Minibinder design against the baseplate structural protein Gp10 C-terminal domain-containing protein

Target sequence: MVSYLDKAGLQHVIKKFRDTFYPVGSIFISTNSTSPAKLIGGTWTKFSQGRTLVGASDTDSDFAIGKTGGEKTHTLSIAEMPAHRHGLHVGYKSSGDGDLNYDILWFTHPDPGKAWWNDFRHINEVGGSKPHNNLPPYISVYIWQRIS

Starting binder: SGDTPKEAALRGIVQEIAESKLGKFILKKLGLGIDSYVEAYMADYKADPGPITPDTVFDRMRKVMRLMLQ

Predicted starting complex, target first:
Amino acid sequence: MVSYLDKAGLQHVIKKFRDTFYPVGSIFISTNSTSPAKLIGGTWTKFSQGRTLVGASDTDSDFAIGKTGGEKTHTLSIAEMPAHRHGLHVGYKSSGDGDLNYDILWFTHPDPGKAWWNDFRHINEVGGSKPHNNLPPYISVYIWQRIS
Amino acid sequence: SGDTPKEAALRGIVQEIAESKLGKFILKKLGLGIDSYVEAYMADYKADPGPITPDTVFDRMRKVMRLMLQ
Repeated sequence: MVSYLDKAGLQHVIKKFRDTFYPVGSIFISTNSTSPAKLIGGTWTKFSQGRTLVGASDTDSDFAIGKTGGEKTHTLSIAEMPAHRHGLHVGYKSSGDGDLNYDILWFTHPDPGKAWWNDFRHINEVGGSKPHNNLPPYISVYIWQRIS
Repeated sequence: SGDTPKEAALRGIVQEIAESKLGKFILKKLGLGIDSYVEAYMADYKADPGPITPDTVFDRMRKVMRLMLQ
């Protein structure tokens, strides 16, 4: 006697197809906002919202499965700049009294009789310390993960 | 020619699964027509009959999908 599949038996076959074609952990990518659960079944949640997918690594903990990182904008710190310096070319001249003098950079106090004071003269600062864009050109799609 | 009562019952089962929301979705993705798939399933069953259980129906459905896609 053929044993007919009851409702539970049919649901069992459908579940086996779902689990075979879309196992738990599967990713579904679409421009349609409708959850894949409507056609595939199972429980799906939105995944990677506002993030770029990167291949997981078994050997680099920065890319362990589920790890997140990166930033949309970045502000350079001084530690991130290349080491550099600025040279100044300075002139000199000989004095008329027979002694050699060198013209050097002077910081002369504007008031007579006042002592020199230690006032730093700087090469003017440039830059506003603002964050720059850190995103490539991108296009957003819906990404879903099957959780059950 | 024609189906035995057991084969007719099996055809009905396979048809119902193929016409489910998931069945339609899978077959459409594979580029397979429902009617041609059901006939291929039944031809495979008739050539090598066996028990009819949820697991054996699933296994043969998967096998027939694979054979039709080769």

All structures and outcomes here are computed predictions, and none has been tested by experiment.

1. The first round is A9S+G33D+M65L. Binder A9, in helix 1, rests on target Y4, loop residue G33 has no steady contact, and M65, in helix 4, meets target F17. Compared with the starting design, the variant gains predicted affinity and becomes the parent. S9 keeps target Y4, adds M1 and hydrogen-bonds to the V2 backbone. L65 shifts to target F21, D33 stays out of contact, and binder I26 loses target F17. The new hydroxyl may anchor the target's N-terminus, though no single change can be credited.

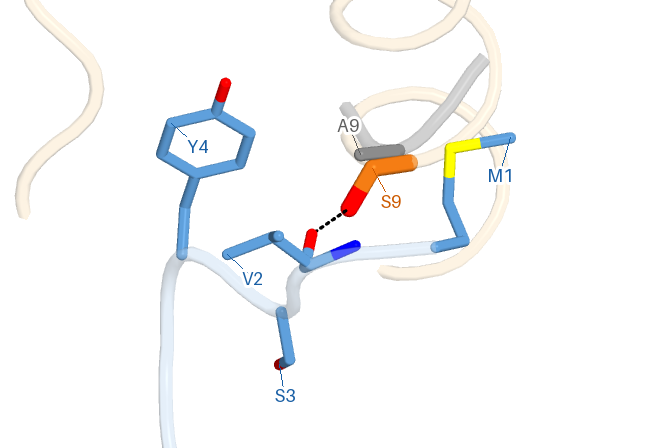
A9S near target M1, V2, S3 and Y4, with the old side chain gray, the new one orange and target residues blue. Here and below, any dashes link polar atoms that lie close in one sampled model; the discussion ignores those that don't recur across predictions.

2. I52D+P54A+L65I alters a loop isoleucine touching target Y4, a helix 4 proline against target L5, G9 and H12, and the leucine on target F21. My read of the prediction is a probable loss of affinity. D52 only grazes target S3 and Y4, A54 keeps just target H12, and I65 moves to target F17. Binder K6 also leaves target Y4. Thinner nonpolar packing around the target's N-terminal stretch is a plausible cause.

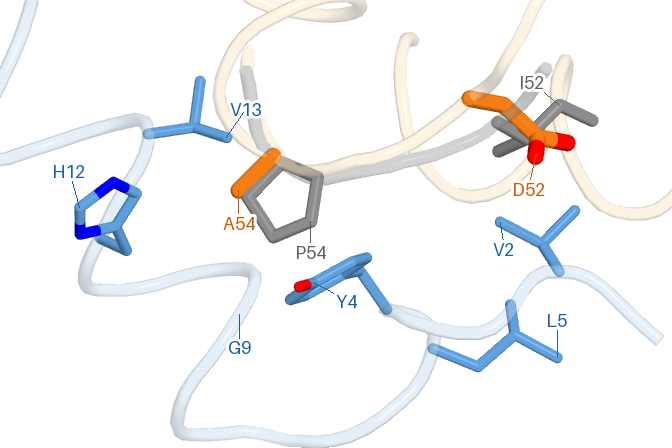
P54A and I52D beside target Y4, L5, G9 and H12.

3. P5N+I13L falls in helix 1, where P5 makes no steady contact and I13 lies against target Y4 and L5. The calculations indicate that the pair disfavors complex formation. N5 stays out of contact, L13 retains only target L5, and binder K6 loses target Y4. Uncovering that tyrosine may be the cost, though the proline's removal could also matter.

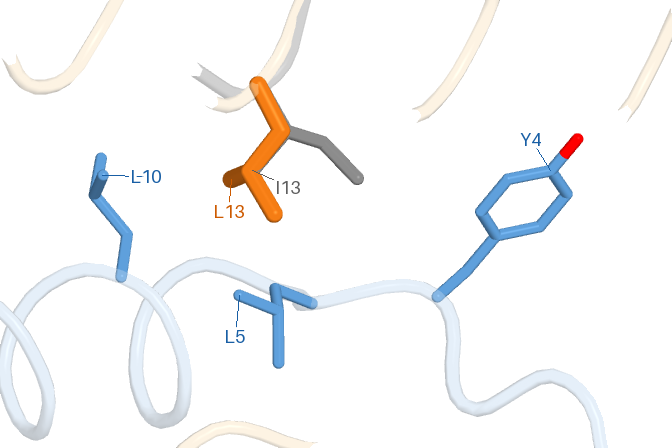
I13L with target Y4, L5 and L10.

4. S9I replaces the serine that touches target M1 and Y4 and bonds to the V2 backbone. All told, the variant is predicted to bind far more weakly. I9 keeps only target Y4. Isoleucine has no hydroxyl for that bond, and its branched bulk probably fits poorly beside the end of the target chain.

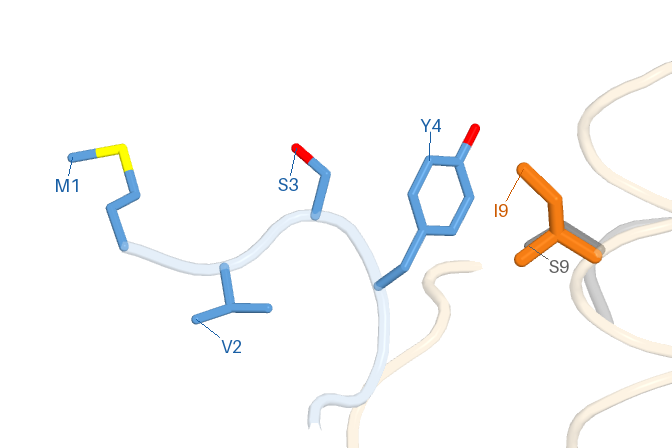
S9I next to target M1, V2, S3 and Y4.

5. F58M exchanges the helix 4 ring lying on target K16 and F17 for a flexible chain. Against the parent, it shows a large loss of predicted affinity, and the binder can no longer be placed reliably. Methionine is also hydrophobic, so the site seems to need the ring's broad, rigid face.

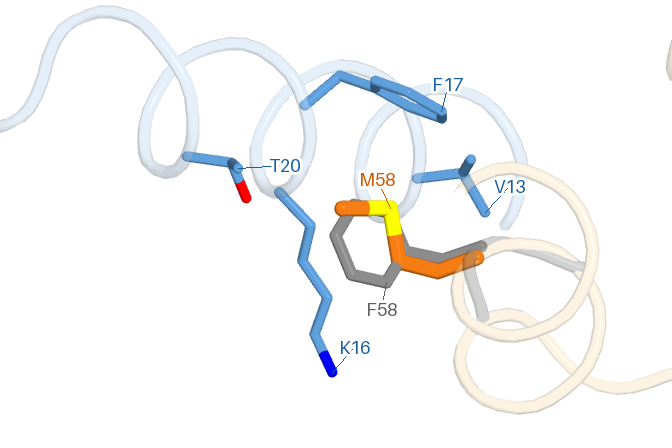
F58M among target V13, K16, F17 and T20.

6. V57I adds a carbon to a helix 4 residue that just brushes target L5 and V13. I read the prediction as a likely drop in affinity. I57 now sits against target L5, so the contacts do not explain the loss.

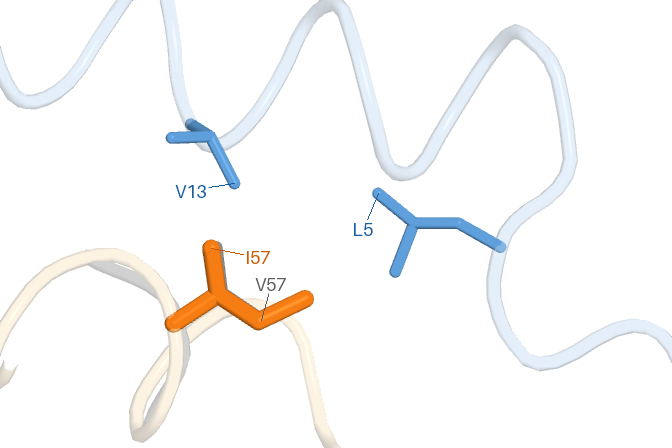
V57I with target L5 and V13.

7. R62M replaces a helix 4 arginine in glancing contact with target F17. By calculation, the change favors complex formation, and it is carried forward. M62 nestles against target F17 and F21, and binder I26 regains target F17. An uncharged, pliable side chain probably suits this aromatic patch better than a charge that is costly to bury.

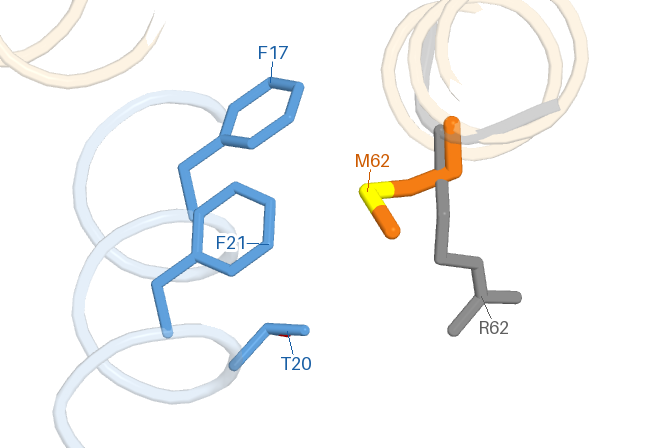
R62M near target F17, T20 and F21.

8. E16P+K21L+F25W spans two helices. E16, in helix 1, skims target L10. In helix 2, K21 skims target K38 and L39, while F25 contacts target Y22, F28, L39 and I40. Overall, the variant is expected to bind much more weakly. No dependable pose emerges. Proline may break helix 1, or tryptophan may be too large, but the effects cannot be separated.

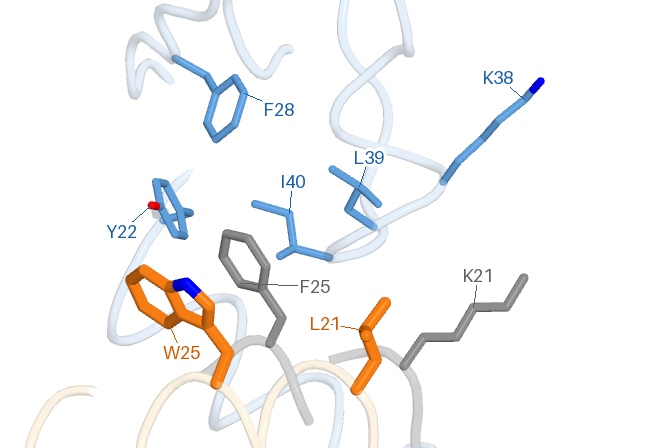
F25W and K21L with target Y22, F28, K38, L39 and I40.

9. G23L+L65M gives a side chain to a helix 2 glycine with no steady contact, and returns the leucine on target F21 to methionine. Relative to the parent, predicted affinity rises, and both changes are kept. L23 reaches target F17 as binder I26 gives it up, and M65 stays on target F21. Binder E16 and S20 pick up target L10 and I14, respectively. Leucine may both cover the aromatic patch and steady the helix, although its effect is not isolated.

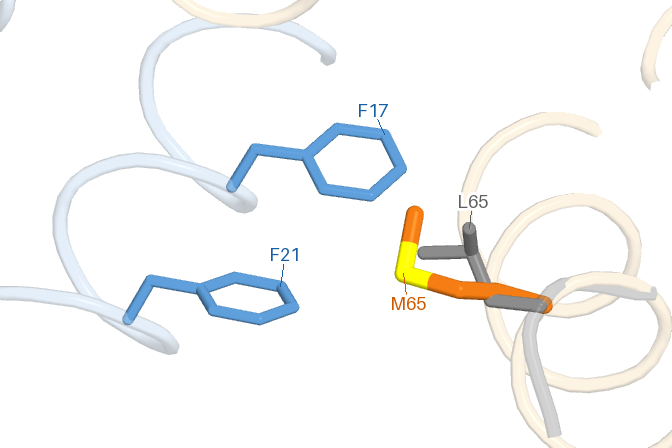
L65M beside target F17 and F21.

10. S9Y+S20Y enlarges two serines: S9, which in this parent touches only target Y4, and loop residue S20, on target I14. My reading is that modelled affinity probably falls. Binder Y9 contacts target S3 and Y4 and hydrogen-bonds to S3 and the L5 backbone, while Y20 keeps target I14. Binder K21 gains target L39 and a bond to the K38 backbone, and L22 trades target I14 for Y22. Binder E16 loses target L10, and F25 loses target F28. The rings may displace the binder enough to outweigh the added bonds.

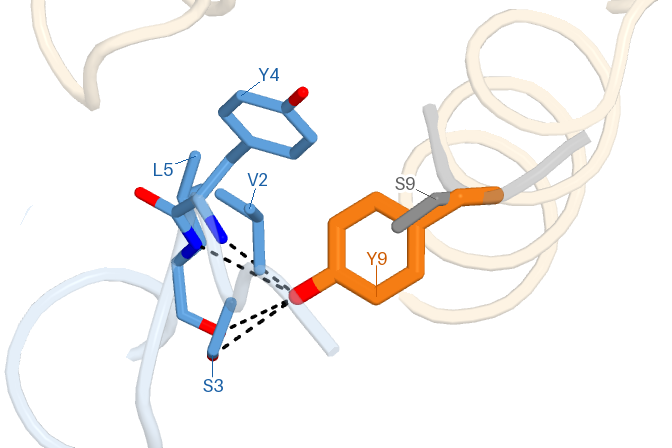
S9Y with target V2, S3, Y4 and L5.

11. L23Y+M65V changes residues that rest on target F17 and F21, respectively. The calculations indicate that this strongly disfavors the complex, and its geometry is uncertain. Tyrosine may crowd the patch, or the shorter valine, a poorer helix former, may leave a gap.

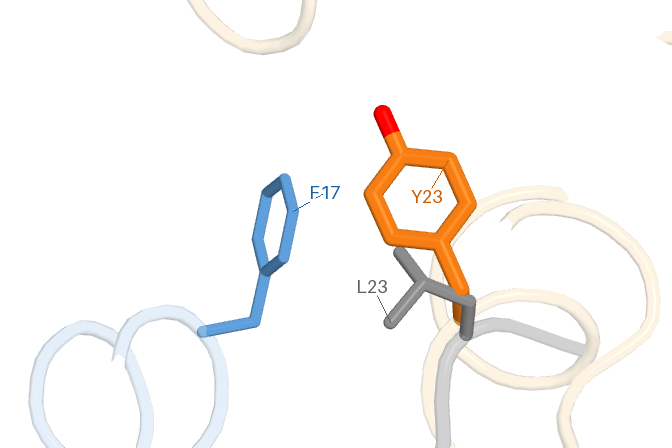
L23Y next to target F17.

12. F58D+M62Y replaces the ring on target V13, K16 and F17 and the methionine on target F17 and F21. Taken together, the changes give far weaker predicted binding. There are no trustworthy contacts to inspect. A short, charged group against nonpolar surface is a likely cause, consistent with the sensitivity seen in round 5, though binder Y62 may contribute.

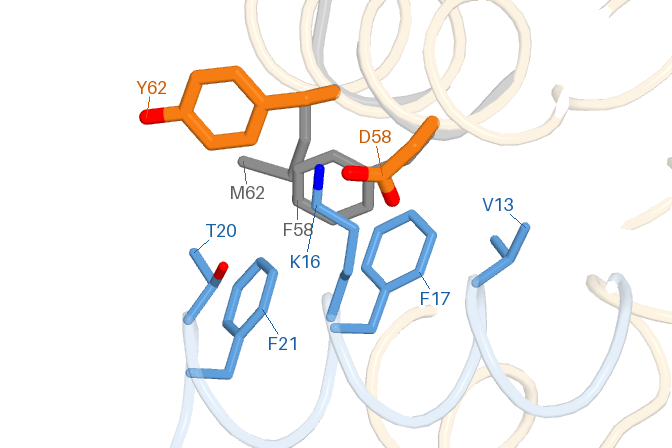
F58D and M62Y, laid onto the parent's pose, with target V13, K16, F17 and F21.

13. F25V shrinks the helix 2 residue that meets target Y22, F28, L39 and I40. Predicted affinity is about level with that of the parent, which stays. V25 reaches only target L39, but binder K21, L22 and I26 gain target L39, Y22 and F17, respectively. These neighbors seem to compensate for the missing ring.

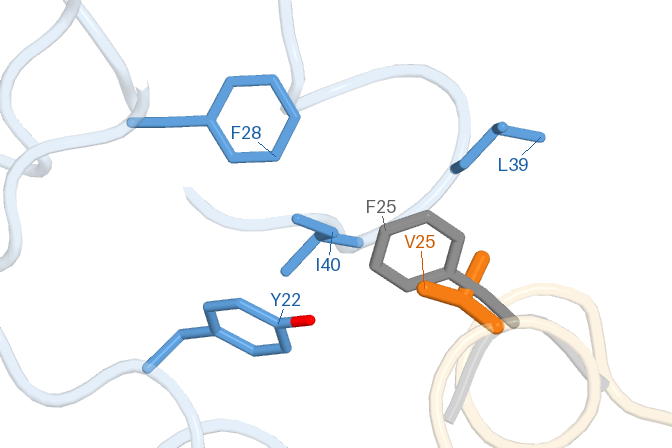
F25V among target Y22, F28, L39 and I40.

14. P54K swaps out the proline against target L5, G9 and H12. I read the prediction as probably no real difference, and the change is not kept. K54 holds target G9 and H12, and binder M65 adds target F17. Lysine's nonpolar stem may stand in for much of the proline ring.

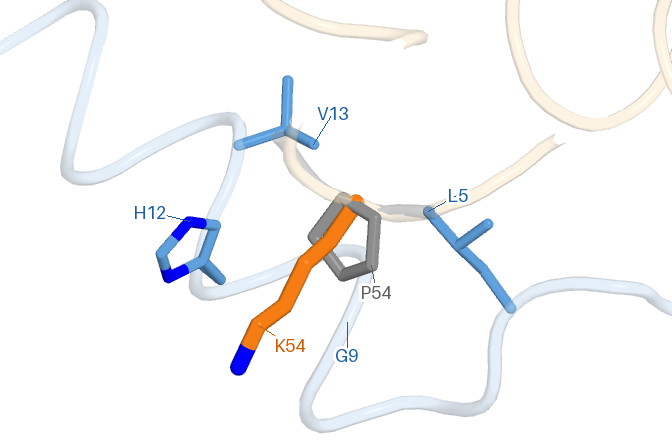
P54K near target L5, G9, H12 and V13.

15. V57R puts a long, charged side chain where valine lightly touches target L5 and V13. The computed result strongly disfavors complex formation, with no well-defined placement. Since isoleucine also loses here, space is probably tight, and burying a charge would add to the cost.

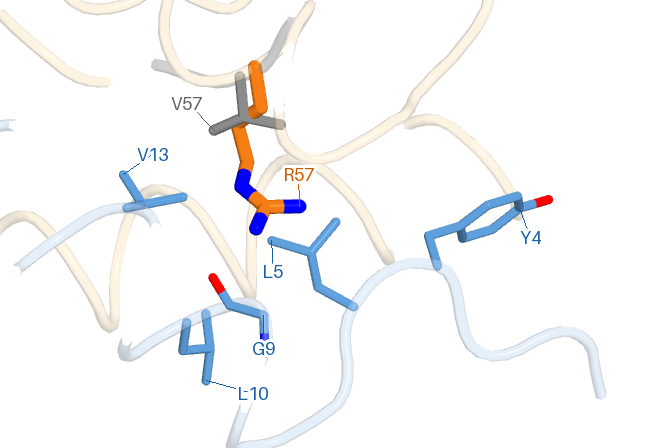
V57R, laid onto the parent's pose, with target L5, G9, L10 and V13.

16. K6E+I13D+Y37F changes two helix 1 residues, on target Y4 and L5 respectively, and a helix 3 tyrosine grazing target F17. All told, the variant is predicted to bind about as well as the parent, which is retained. E6 keeps target Y4, and F37 has no steady contact. D13 hydrogen-bonds to target S3 and the Y4 and L5 backbone, and touches L5 and L10. Binder V57 settles onto target L5 and V13, and M65 adds target F17. The bonds may just repay the cost of removing aspartate from water.

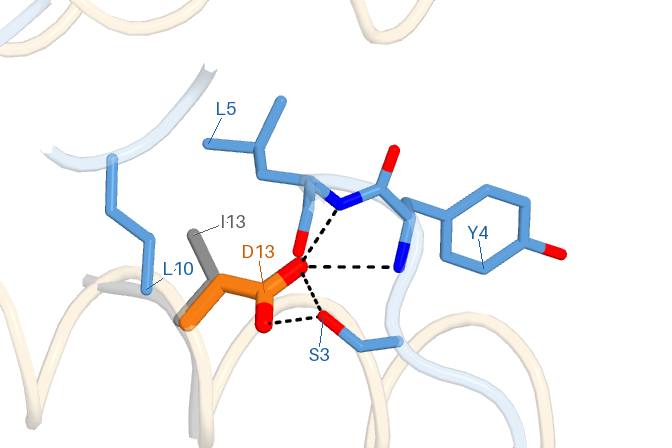
I13D with target S3, Y4, L5 and L10.

17. K6T+F58I+M65W alters the lysine on target Y4, the ring on target V13, K16 and F17, and the methionine on target F21. In comparison with the parent, predicted affinity drops sharply. The binding mode is unresolved. Losing binder F58 could be enough, though the other changes may add to it.

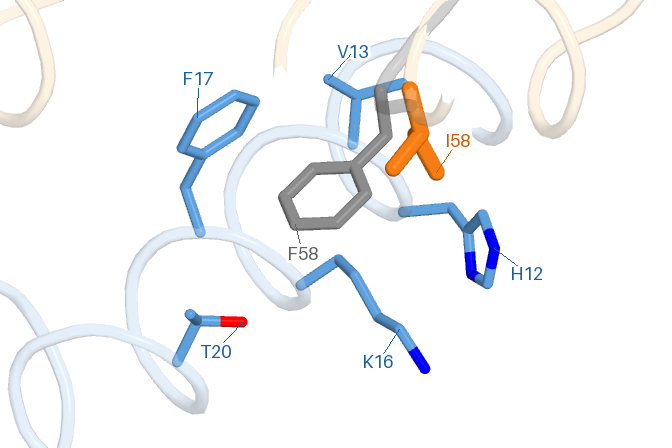
F58I beside target H12, V13, K16, F17 and T20.

The best design comes from round 9 and is predicted to bind far better than the start. It carries A9S+G23L+G33D+R62M, with position 65 back at methionine.

Final binder: SGDTPKEASLRGIVQEIAESKLLKFILKKLGLDIDSYVEAYMADYKADPGPITPDTVFDRMMKVMRLMLQ

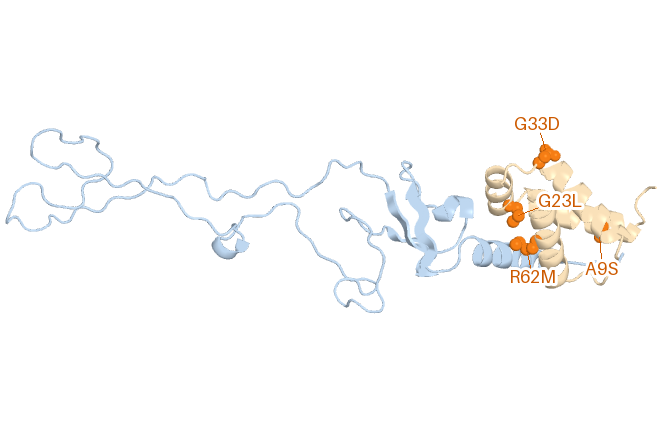
The final complex, with the target pale blue, the binder pale orange and side chains that differ from the start as orange spheres.

The predictions favor hydrophobic cover over target F17 and F21, supplied by binder L23, I26, F58, M61, M62 and M65. The clearest evidence is for phenylalanine at 58 and for methionine over arginine at 62. They also favor small residues at binder 9 and 57, namely serine and valine, and keeping target Y4 and L5 covered by binder K6, I13 and I52.

Binder L22, against target I14, F17, R18 and I40, and binder D55, with a hydrogen bond to target H12 and a salt bridge to K16, look useful but are never varied. Binder 25 tolerates valine, and 54 tolerates lysine. The predictions argue against replacing binder F58, adding bulk at 9 or 57, and, less certainly, placing proline at 16 or trading existing packing for extra hydrogen bonds.